# Designing a minibinder against a Thiomicrospira periplasmic heavy metal sensor

The target was a periplasmic heavy metal sensor from Thiomicrospira.

Target sequence: MMTWQQIKAIPVVTALSLGLAATSVSTQVLAERNFVLATPVVVLMPHVMPNADLLELTPEQRQEARLIANQMNHEREDNEILTRSLRREMWELLSSSQAPDPDELQKLVKLISETEQARVAMSVECATRLRAVLNADQWDLLVELASDLQ

Starting minibinder: DDEDEEEYEFDLQLLRRVLRRLRQILEQYLEARAEQKENGGPDEDIEKLKRKMLRILRIVLRRLRRRFSNNEEIMEIVEEIFDVMFSIVD

Modelled complex:
């Protein structure tokens, strides 16, 4: 029978107690895009997979969470591209040497506002779908992990 | 017997991964706390960080107690590790 010592549980305690030099070298993946996606209103999904073991996610829950994340990221990216395009059109209209047509300005204001509403709705949808995948204990822990520890 | 040994080994590997993730989170907390103190941040922000870290530790400990309640040897190790983690947070 293997003891916890044979599985090296001791190094975890020793490393914590020794106060070793900070091992948290943050290797950020630099943006693959020319822009940073707008921050979601509710930010829970980025904390799911890094904590999959801590949350004790089943294989089925892991697969479902990945599907939700992929779909929501795709939809958010599409919305961000549209928003940036509309904001660029607004800049061109407002910076023109000709006074802009008021109807065209109003149309752009409405379209940009609709993309902001969609951004909020996507964040709510992502959280809602994630909540349906997790049980109550997992959800409570995820919320604590996502609440600004840093 | 082989199934029992495999289940025991699976549970120990899960415990190792859980503890490794908690160590990473604790290191992040300690780094954030040190940064807040260095920048002269309000004591309320430092206390908020501490409360959140304590809640995470309590929740995880509760889950581990449920999972390993029938294994006194593992639970003794878990309780000792968490006593250390709680002390570090304080």
């Amino acid at each position: 029978m293997m003891t916890w010592q044979q599985i090296k549980a001791i190094p975890v305690v020793t490393a914590l107690s020794l106060g070793l030099a900070a091992t948290s070298v943050s290797t950020q993946v630099l943006a693959e895009r020319n822009f940073v996606l707008a921050t979601p209103v509710v930010v829970l999904m980025p904390h799911v997979m890094p904590n999959a073991d801590l949350l004790e996610l089943t294989p089925e829950q892991r697969q479902e969470a990945r599907l939700i994340a992929n779909q929501m990221n795709h939809e958010r990216e599409d919305n961000e591209i549209l928003t940036r395009s509309l904001r660029r059109e607004m800049w061109e209209l407002l910076s023109s040497s000709q006074a802009p047509d008021p109807d065209e300005l109003q149309k752009l204001v409405k379209l940009i506002s609709e993309t902001e509403q969609a951004r909020v709705a996507m964040s709510v949808e992502c959280a809602t779908r994630l909540r349906a995948v997790l049980n109550a204990d997992q959800w409570d822990l995820l919320v604590e992990l996502a609440s600004d520890l840093q | 017997d082989d199934e029992d040994e495999e289940e025991y080994e699976f549970d120990l590997q899960l415990l190792r991964r859980v503890l490794r993730r908690l160590r990473q989170i604790l290191e992040q907390y300690l780094e954030a706390r040190a940064e807040q103190k260095e920048n002269g941040g309000p004591d309320e922000d430092i206390e908020k960080l501490k409360r959140k870290m304590l809640r995470i530790l309590r929740i995880v400990l509760r889950r581990l107690r449920r999972r390993f309640s029938n294994n006194e040897e593992i639970m003794e190790i878990v309780e000792e590790i968490f006593d250390v983690m709680f002390s570090i947070v304080d």

All structures and binding effects described here were predicted by computation, and none was measured.

## 1. Phenylalanine in place of Leu15

Leu15, in the binder's first helix, had no stable contact with the target. The mutant scored level with the reference, meaning the best design so far, here the starting one. Although the pose shifted, phenylalanine found no lasting partner either, and it was not retained.

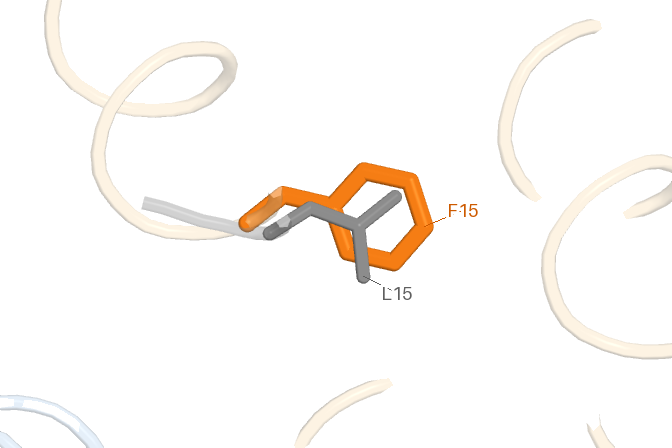
Phenylalanine in place of Leu15, with no target residue near enough to draw; close-ups show the old side chain in gray, the new in orange and target residues in blue. Each close-up shows one of several predicted models, with close polar atoms joined by dashes; some don't hold up in repeat predictions, and the text doesn't count them.

## 2. Arginine in place of Lys52

Lys52, in the second helix, only grazed the target's Glu144 and Ser147. Predicted affinity was essentially unchanged, and the reference stood. Arginine hydrogen-bonded to the backbone of both residues and lay against target Asp148, but binder Leu49 lost contact with target Leu149. Gain and loss may have cancelled.

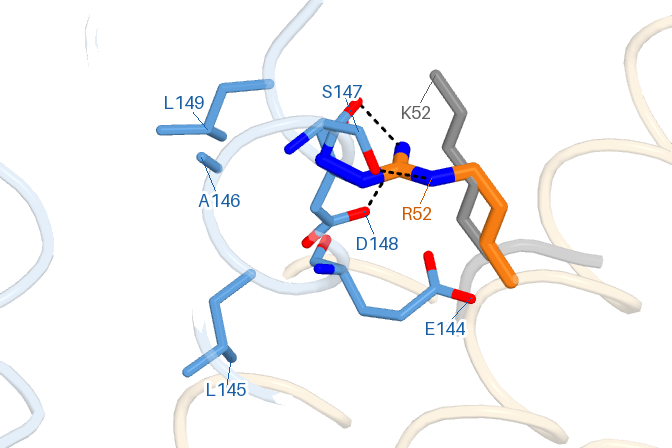
Arginine in place of Lys52, beside target residues Glu144 to Leu149.

## 3. Threonine in place of Glu31

Glu31, in the first helix, did not consistently touch the target. The predicted effect was neutral, so glutamate stayed. Threonine also lacked a partner, which probably explained why removing the charge mattered little.

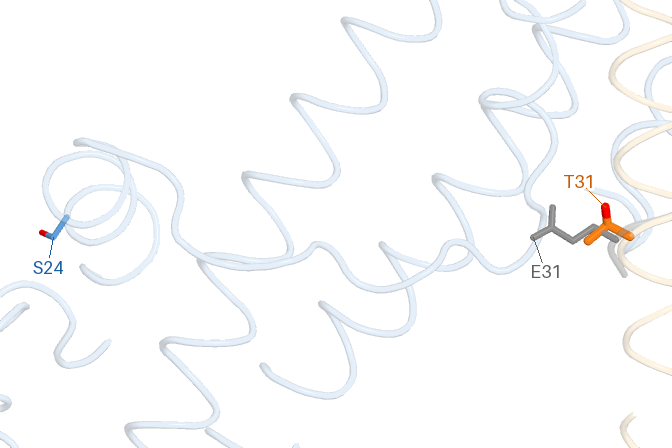
Threonine in place of Glu31, with target Ser24.

## 4. Phenylalanine in place of Tyr29

Tyr29 was another first-helix residue without a regular target contact. This mutant scored about the same as the reference and was set aside. Phenylalanine formed no stable contact, and the missing hydroxyl had apparently contributed nothing to the interface.

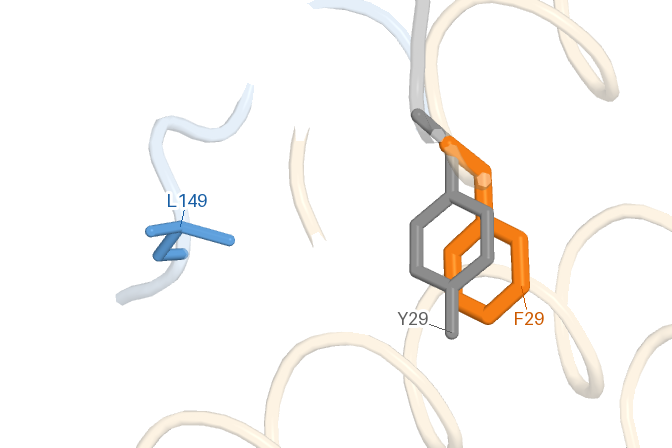
Phenylalanine in place of Tyr29, with target Leu149.

## 5. Tryptophan in place of Val18

Val18, in the first helix, rested against the target's Leu54. Predicted affinity fell, and valine was kept. Tryptophan touched target Asp53, Leu54 and Glu56 and hydrogen-bonded to the Asp53 backbone. However, the pose moved and binder Leu22 came away from Leu54, suggesting that the large ring disturbed the existing hydrophobic fit.

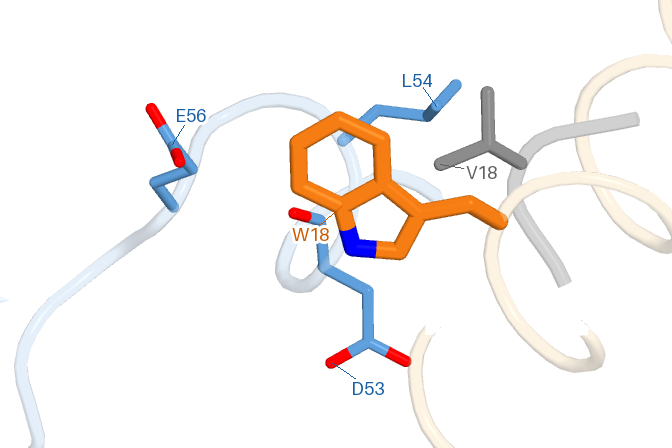
Tryptophan in place of Val18, with target Asp53, Leu54 and Glu56.

## 6. Aspartate in place of Glu27

Glu27, in the first helix, had no persistent partner on the target. The predicted effect was negligible, leaving the reference unchanged. The pose shifted, but the shorter acid likewise stayed out of the interface.

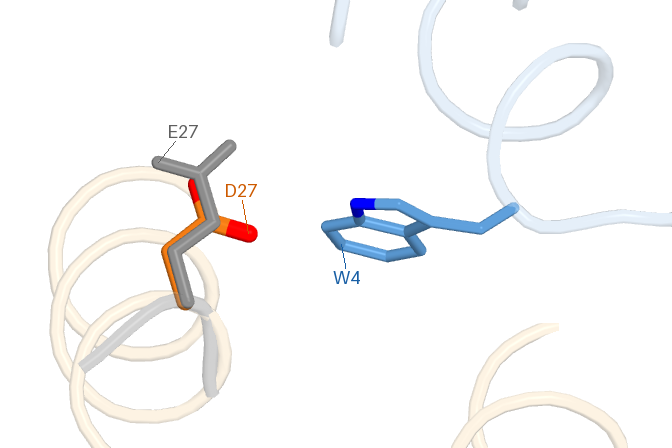
Aspartate in place of Glu27, with target Trp4 and the old binder superimposed on the new pose.

## 7. Arginine in place of Glu27

This replacement reversed the charge of the same unengaged glutamate. Predicted affinity held steady, and the mutant was not adopted. Despite its reach, arginine made no lasting target contact, so charge here seemed unimportant.

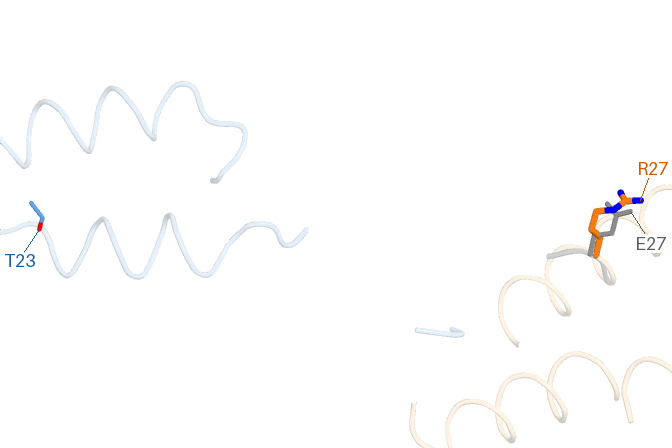
Arginine in place of Glu27, with target Thr23.

## 8. Glutamine in place of Glu27

Here an amide of similar size replaced the unpartnered acid. The mutant scored alongside the reference, which remained in place. The pose changed without engaging glutamine. Acidic, basic and neutral residues had all fared alike, consistent with a position outside the interface.

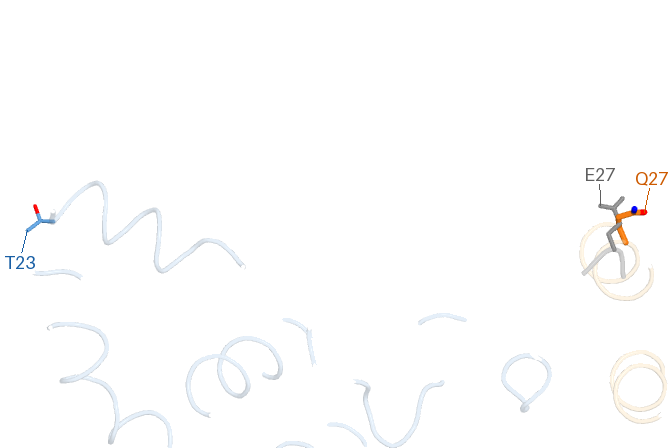
Glutamine in place of Glu27, with target Thr23.

## 9. Proline in place of Leu49

Leu49, in the second helix, lay against Leu149 near the target's C-terminus. Predicted affinity rose, and this mutant became the reference. Proline preserved that contact in a shifted pose, while binder Lys52 gained packing against target Leu145 and a hydrogen bond to its backbone. Proline usually strains a helix because it lacks an amide hydrogen, but here a local adjustment may have seated the neighbouring residues better.

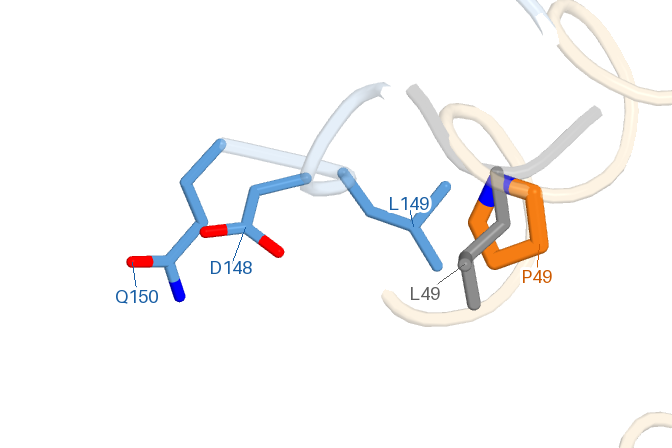
Proline in place of Leu49, with target Asp148, Leu149 and Gln150.

## 10. Lysine in place of Val18

In the Pro49 reference, binder Val18 still touched target Leu54. The predicted effect was strongly negative, and the replacement was discarded. No reliable pose emerged, so lysine's contacts could not be assigned. Partly burying a charge against leucine was a plausible cost. Together with the tryptophan result, this suggested that the site suited a compact, nonpolar residue.

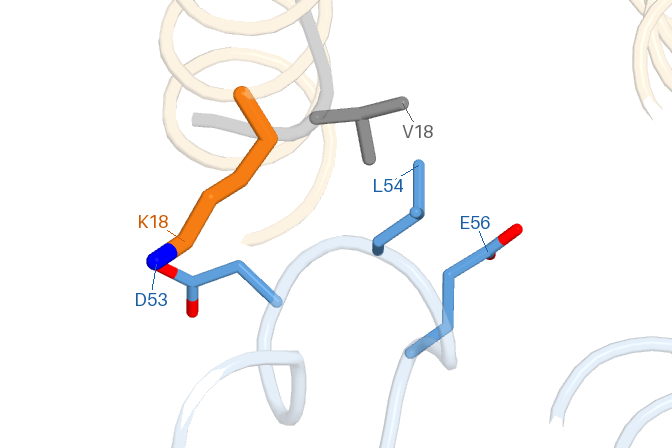
Lysine in place of Val18, overlaid on the earlier design's pose, with target Asp53, Leu54 and Glu56.

## 11. Glutamate in place of Val84

Val84, in the third helix, had no sustained contact with the target. Predicted affinity neither rose nor fell appreciably, and valine stayed. The pose shifted, but glutamate also remained unengaged, presumably because this position lay away from the binding surface.

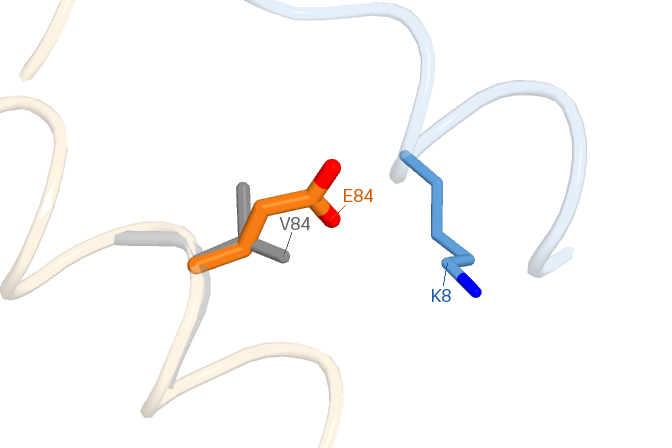
Glutamate in place of Val84, with target Lys8 and the old binder superimposed on the new pose.

## 12. Glutamate in place of Arg21

Arg21, in the first helix, packed against target Pro50, Asn51 and Leu54, hydrogen-bonding to Asn51 and the Pro50 backbone. The mutant scored below the reference and was dropped. In an altered pose, glutamate touched target Asn51, Asp53 and Leu54 and made backbone hydrogen bonds to the latter two, but its negative charge sat close to that of Asp53. Binder Leu14 also left target Glu56, and binder Lys48 left target Leu149. Repulsion probably compounded the loss of arginine's interactions.

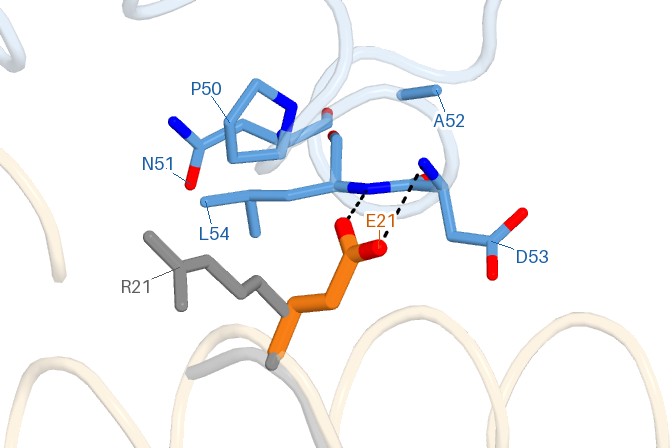
Glutamate in place of Arg21, beside target residues Pro50 to Leu54.

## 13. Phenylalanine in place of Lys48

Lys48, in the second helix, leaned on target Leu149. Predicted affinity fell steeply, so lysine was retained. The mutant could not be placed on the target with confidence, leaving no contacts to explain the result. A rigid ring may have been a poor substitute for a flexible, positive chain near the target's acidic C-terminal stretch.

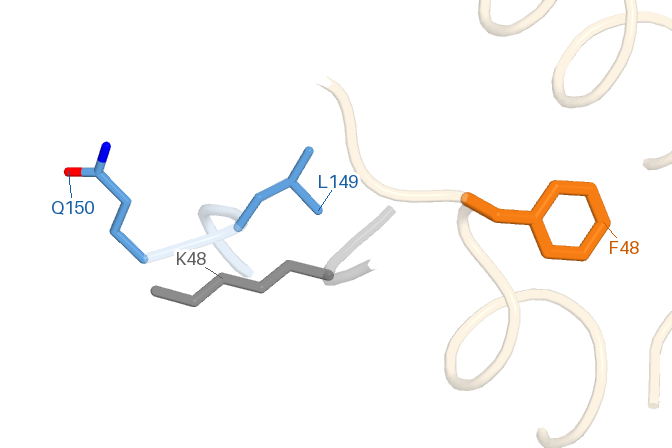
Phenylalanine in place of Lys48, overlaid on the earlier design's pose, with target Leu149 and Gln150.

## 14. Histidine in place of Arg55

The binder's Arg55, in the second helix, packed against target Glu144 and formed a salt bridge with it. The predicted effect was negative, and the reference stood. Histidine still touched Glu144, but a hydrogen bond replaced the salt bridge. As the pose moved, binder Leu14 and Lys48 lost their contacts with target Glu56 and Leu149, and binder Lys52 lost its bond to the target's Ser147 backbone. The shorter, mostly neutral side chain was probably a weaker anchor.

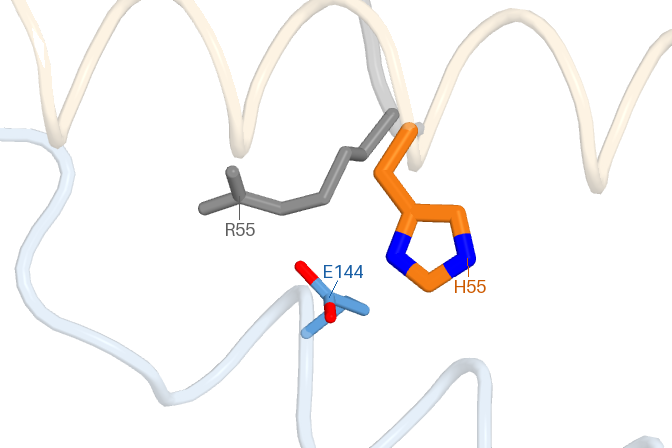
Histidine in place of Arg55, with target Glu144.

## 15. Glycine in place of Arg21

This replacement removed the side chain that engaged target Pro50, Asn51 and Leu54. Predicted affinity fell, and arginine was kept. Glycine scarcely reached Leu54. In the shifted pose, binder Lys52 gained a salt bridge with target Asp148, but binder Arg17 lost its bridge with target Asp53 and binder Lys48 left target Leu149. Since glutamate and glycine both scored lower, arginine's own contacts seemed valuable, though glycine may also have loosened the helix.

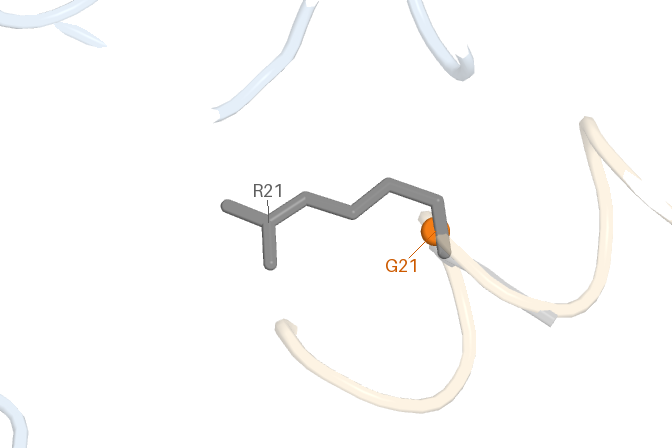
Glycine in place of Arg21, with the old binder superimposed on the new pose and no target residue near enough to draw.

## 16. Tyrosine in place of Arg63

Arg63, in the second helix, formed a salt bridge with target Glu56 and hydrogen-bonded to the backbone of target Leu55. The mutant scored below the reference and was not kept. Tyrosine instead packed against target Asp137 and Leu141 and bonded to the backbones of Asp137 and Gln138. These contacts apparently did not compensate for leaving Leu55 and Glu56.

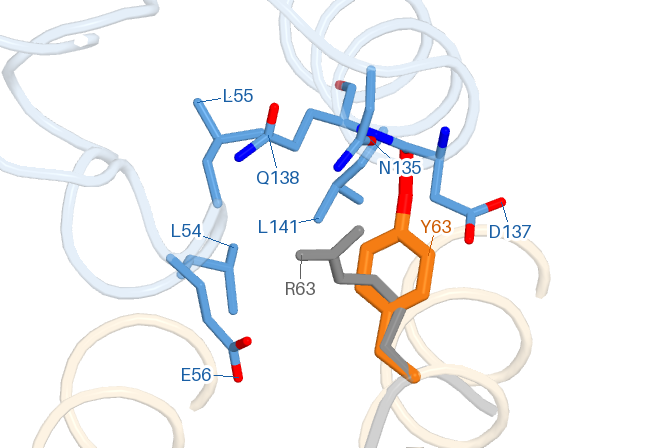
Tyrosine in place of Arg63, with target residues including Leu55, Glu56, Asp137, Gln138 and Leu141.

## 17. Methionine in place of Arg63

The same arginine, with its bonds to target Leu55 and Glu56, was exchanged for a flexible, nonpolar residue. The predicted effect was positive, and the mutant became the reference, carrying Pro49 and Met63. Methionine packed against target Leu55, Glu56 and Asp137. Binder Ile56 moved from target Leu145 to Leu141, and binder Ile59 gained contact with target Asp140. Binder Leu14 left target Glu56, and binder Lys52 lost its bond to the Leu145 backbone. The salt bridge at position 63 was thus dispensable, and methionine probably fitted between the two target segments better than tyrosine's rigid ring.

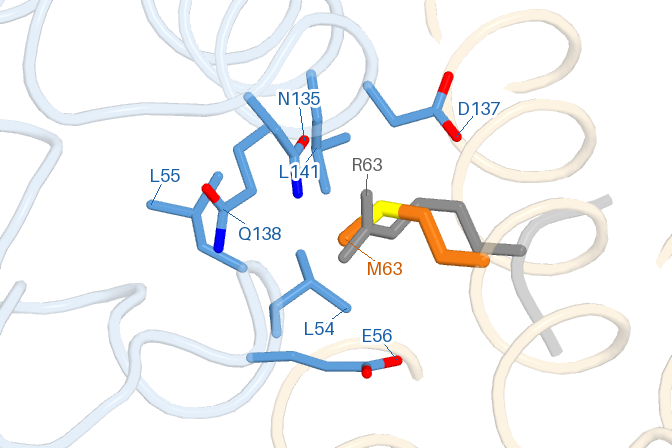
Methionine in place of Arg63, with target residues including Leu55, Glu56, Asp137 and Leu141.

## 18. Tryptophan in place of Ile59

Ile59, in the second helix, sat against target Asp140 and Leu141. The mutant scored far below the reference and was rejected. Tryptophan touched target Asp137 and Leu141 in a displaced pose. Binder Ile56 returned to target Leu145 and binder Arg66 formed a salt bridge with target Glu56, but binder Ile56 and Val60 both lost Leu141, and binder Leu22 lost target Leu54. The bulky ring probably prised apart the hydrophobic centre of the interface.

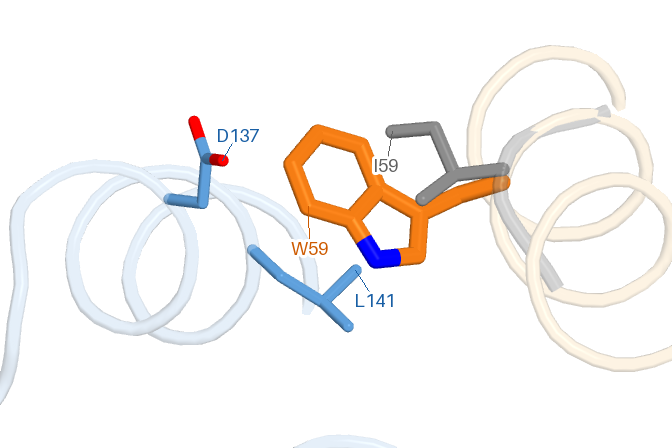
Tryptophan in place of Ile59, with target Asp137 and Leu141 and the old binder superimposed on the new pose.

## The final design and what the predictions favored

The best design was mutant 17, with proline in place of Leu49 and methionine in place of Arg63. It scored far above the starting design, and its interface was predicted with confidence.

Final minibinder: DDEDEEEYEFDLQLLRRVLRRLRQILEQYLEARAEQKENGGPDEDIEKPKRKMLRILRIVLRMLRRRFSNNEEIMEIVEEIFDVMFSIVD

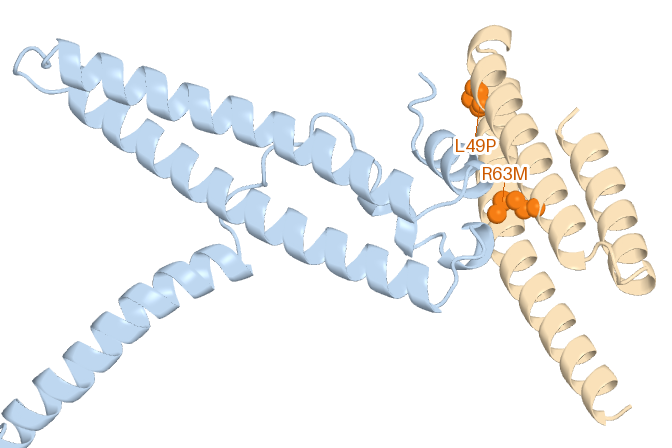
The final complex, with the target in pale blue, the binder in pale orange and the side chains that differ from the start as orange spheres.

The predictions favored aliphatic side chains at the centre, where binder Leu22, Ile56, Ile59 and Val60 covered target Leu54 and Leu141. Flexible methionine suited adjacent position 63. At the target's C-terminal end, binder Pro49 and the long chains of Lys48 and Lys52 packed against Leu149, with both lysines also bonding to the target backbone.

Around this centre, the modelled interface relied on arginines. Binder Arg17 paired with target Asp53, Arg55 with Glu144, Arg62 and Arg66 with Asp137, and Arg67 with Glu56, while binder Arg21 hydrogen-bonded to target Asn51. Of these, only Arg21 and Arg55 were tested, and both were preferred to their replacements.

The replacements tried at binder positions 15, 27, 29, 31 and 84 made little difference. The predictions argued against aromatic rings at 18, 48, 59 and 63, lysine at 18, glutamate or glycine at 21, and histidine at 55. Above all, they disfavored extra bulk that gained contacts of its own while pulling neighbouring residues away from the target's leucines.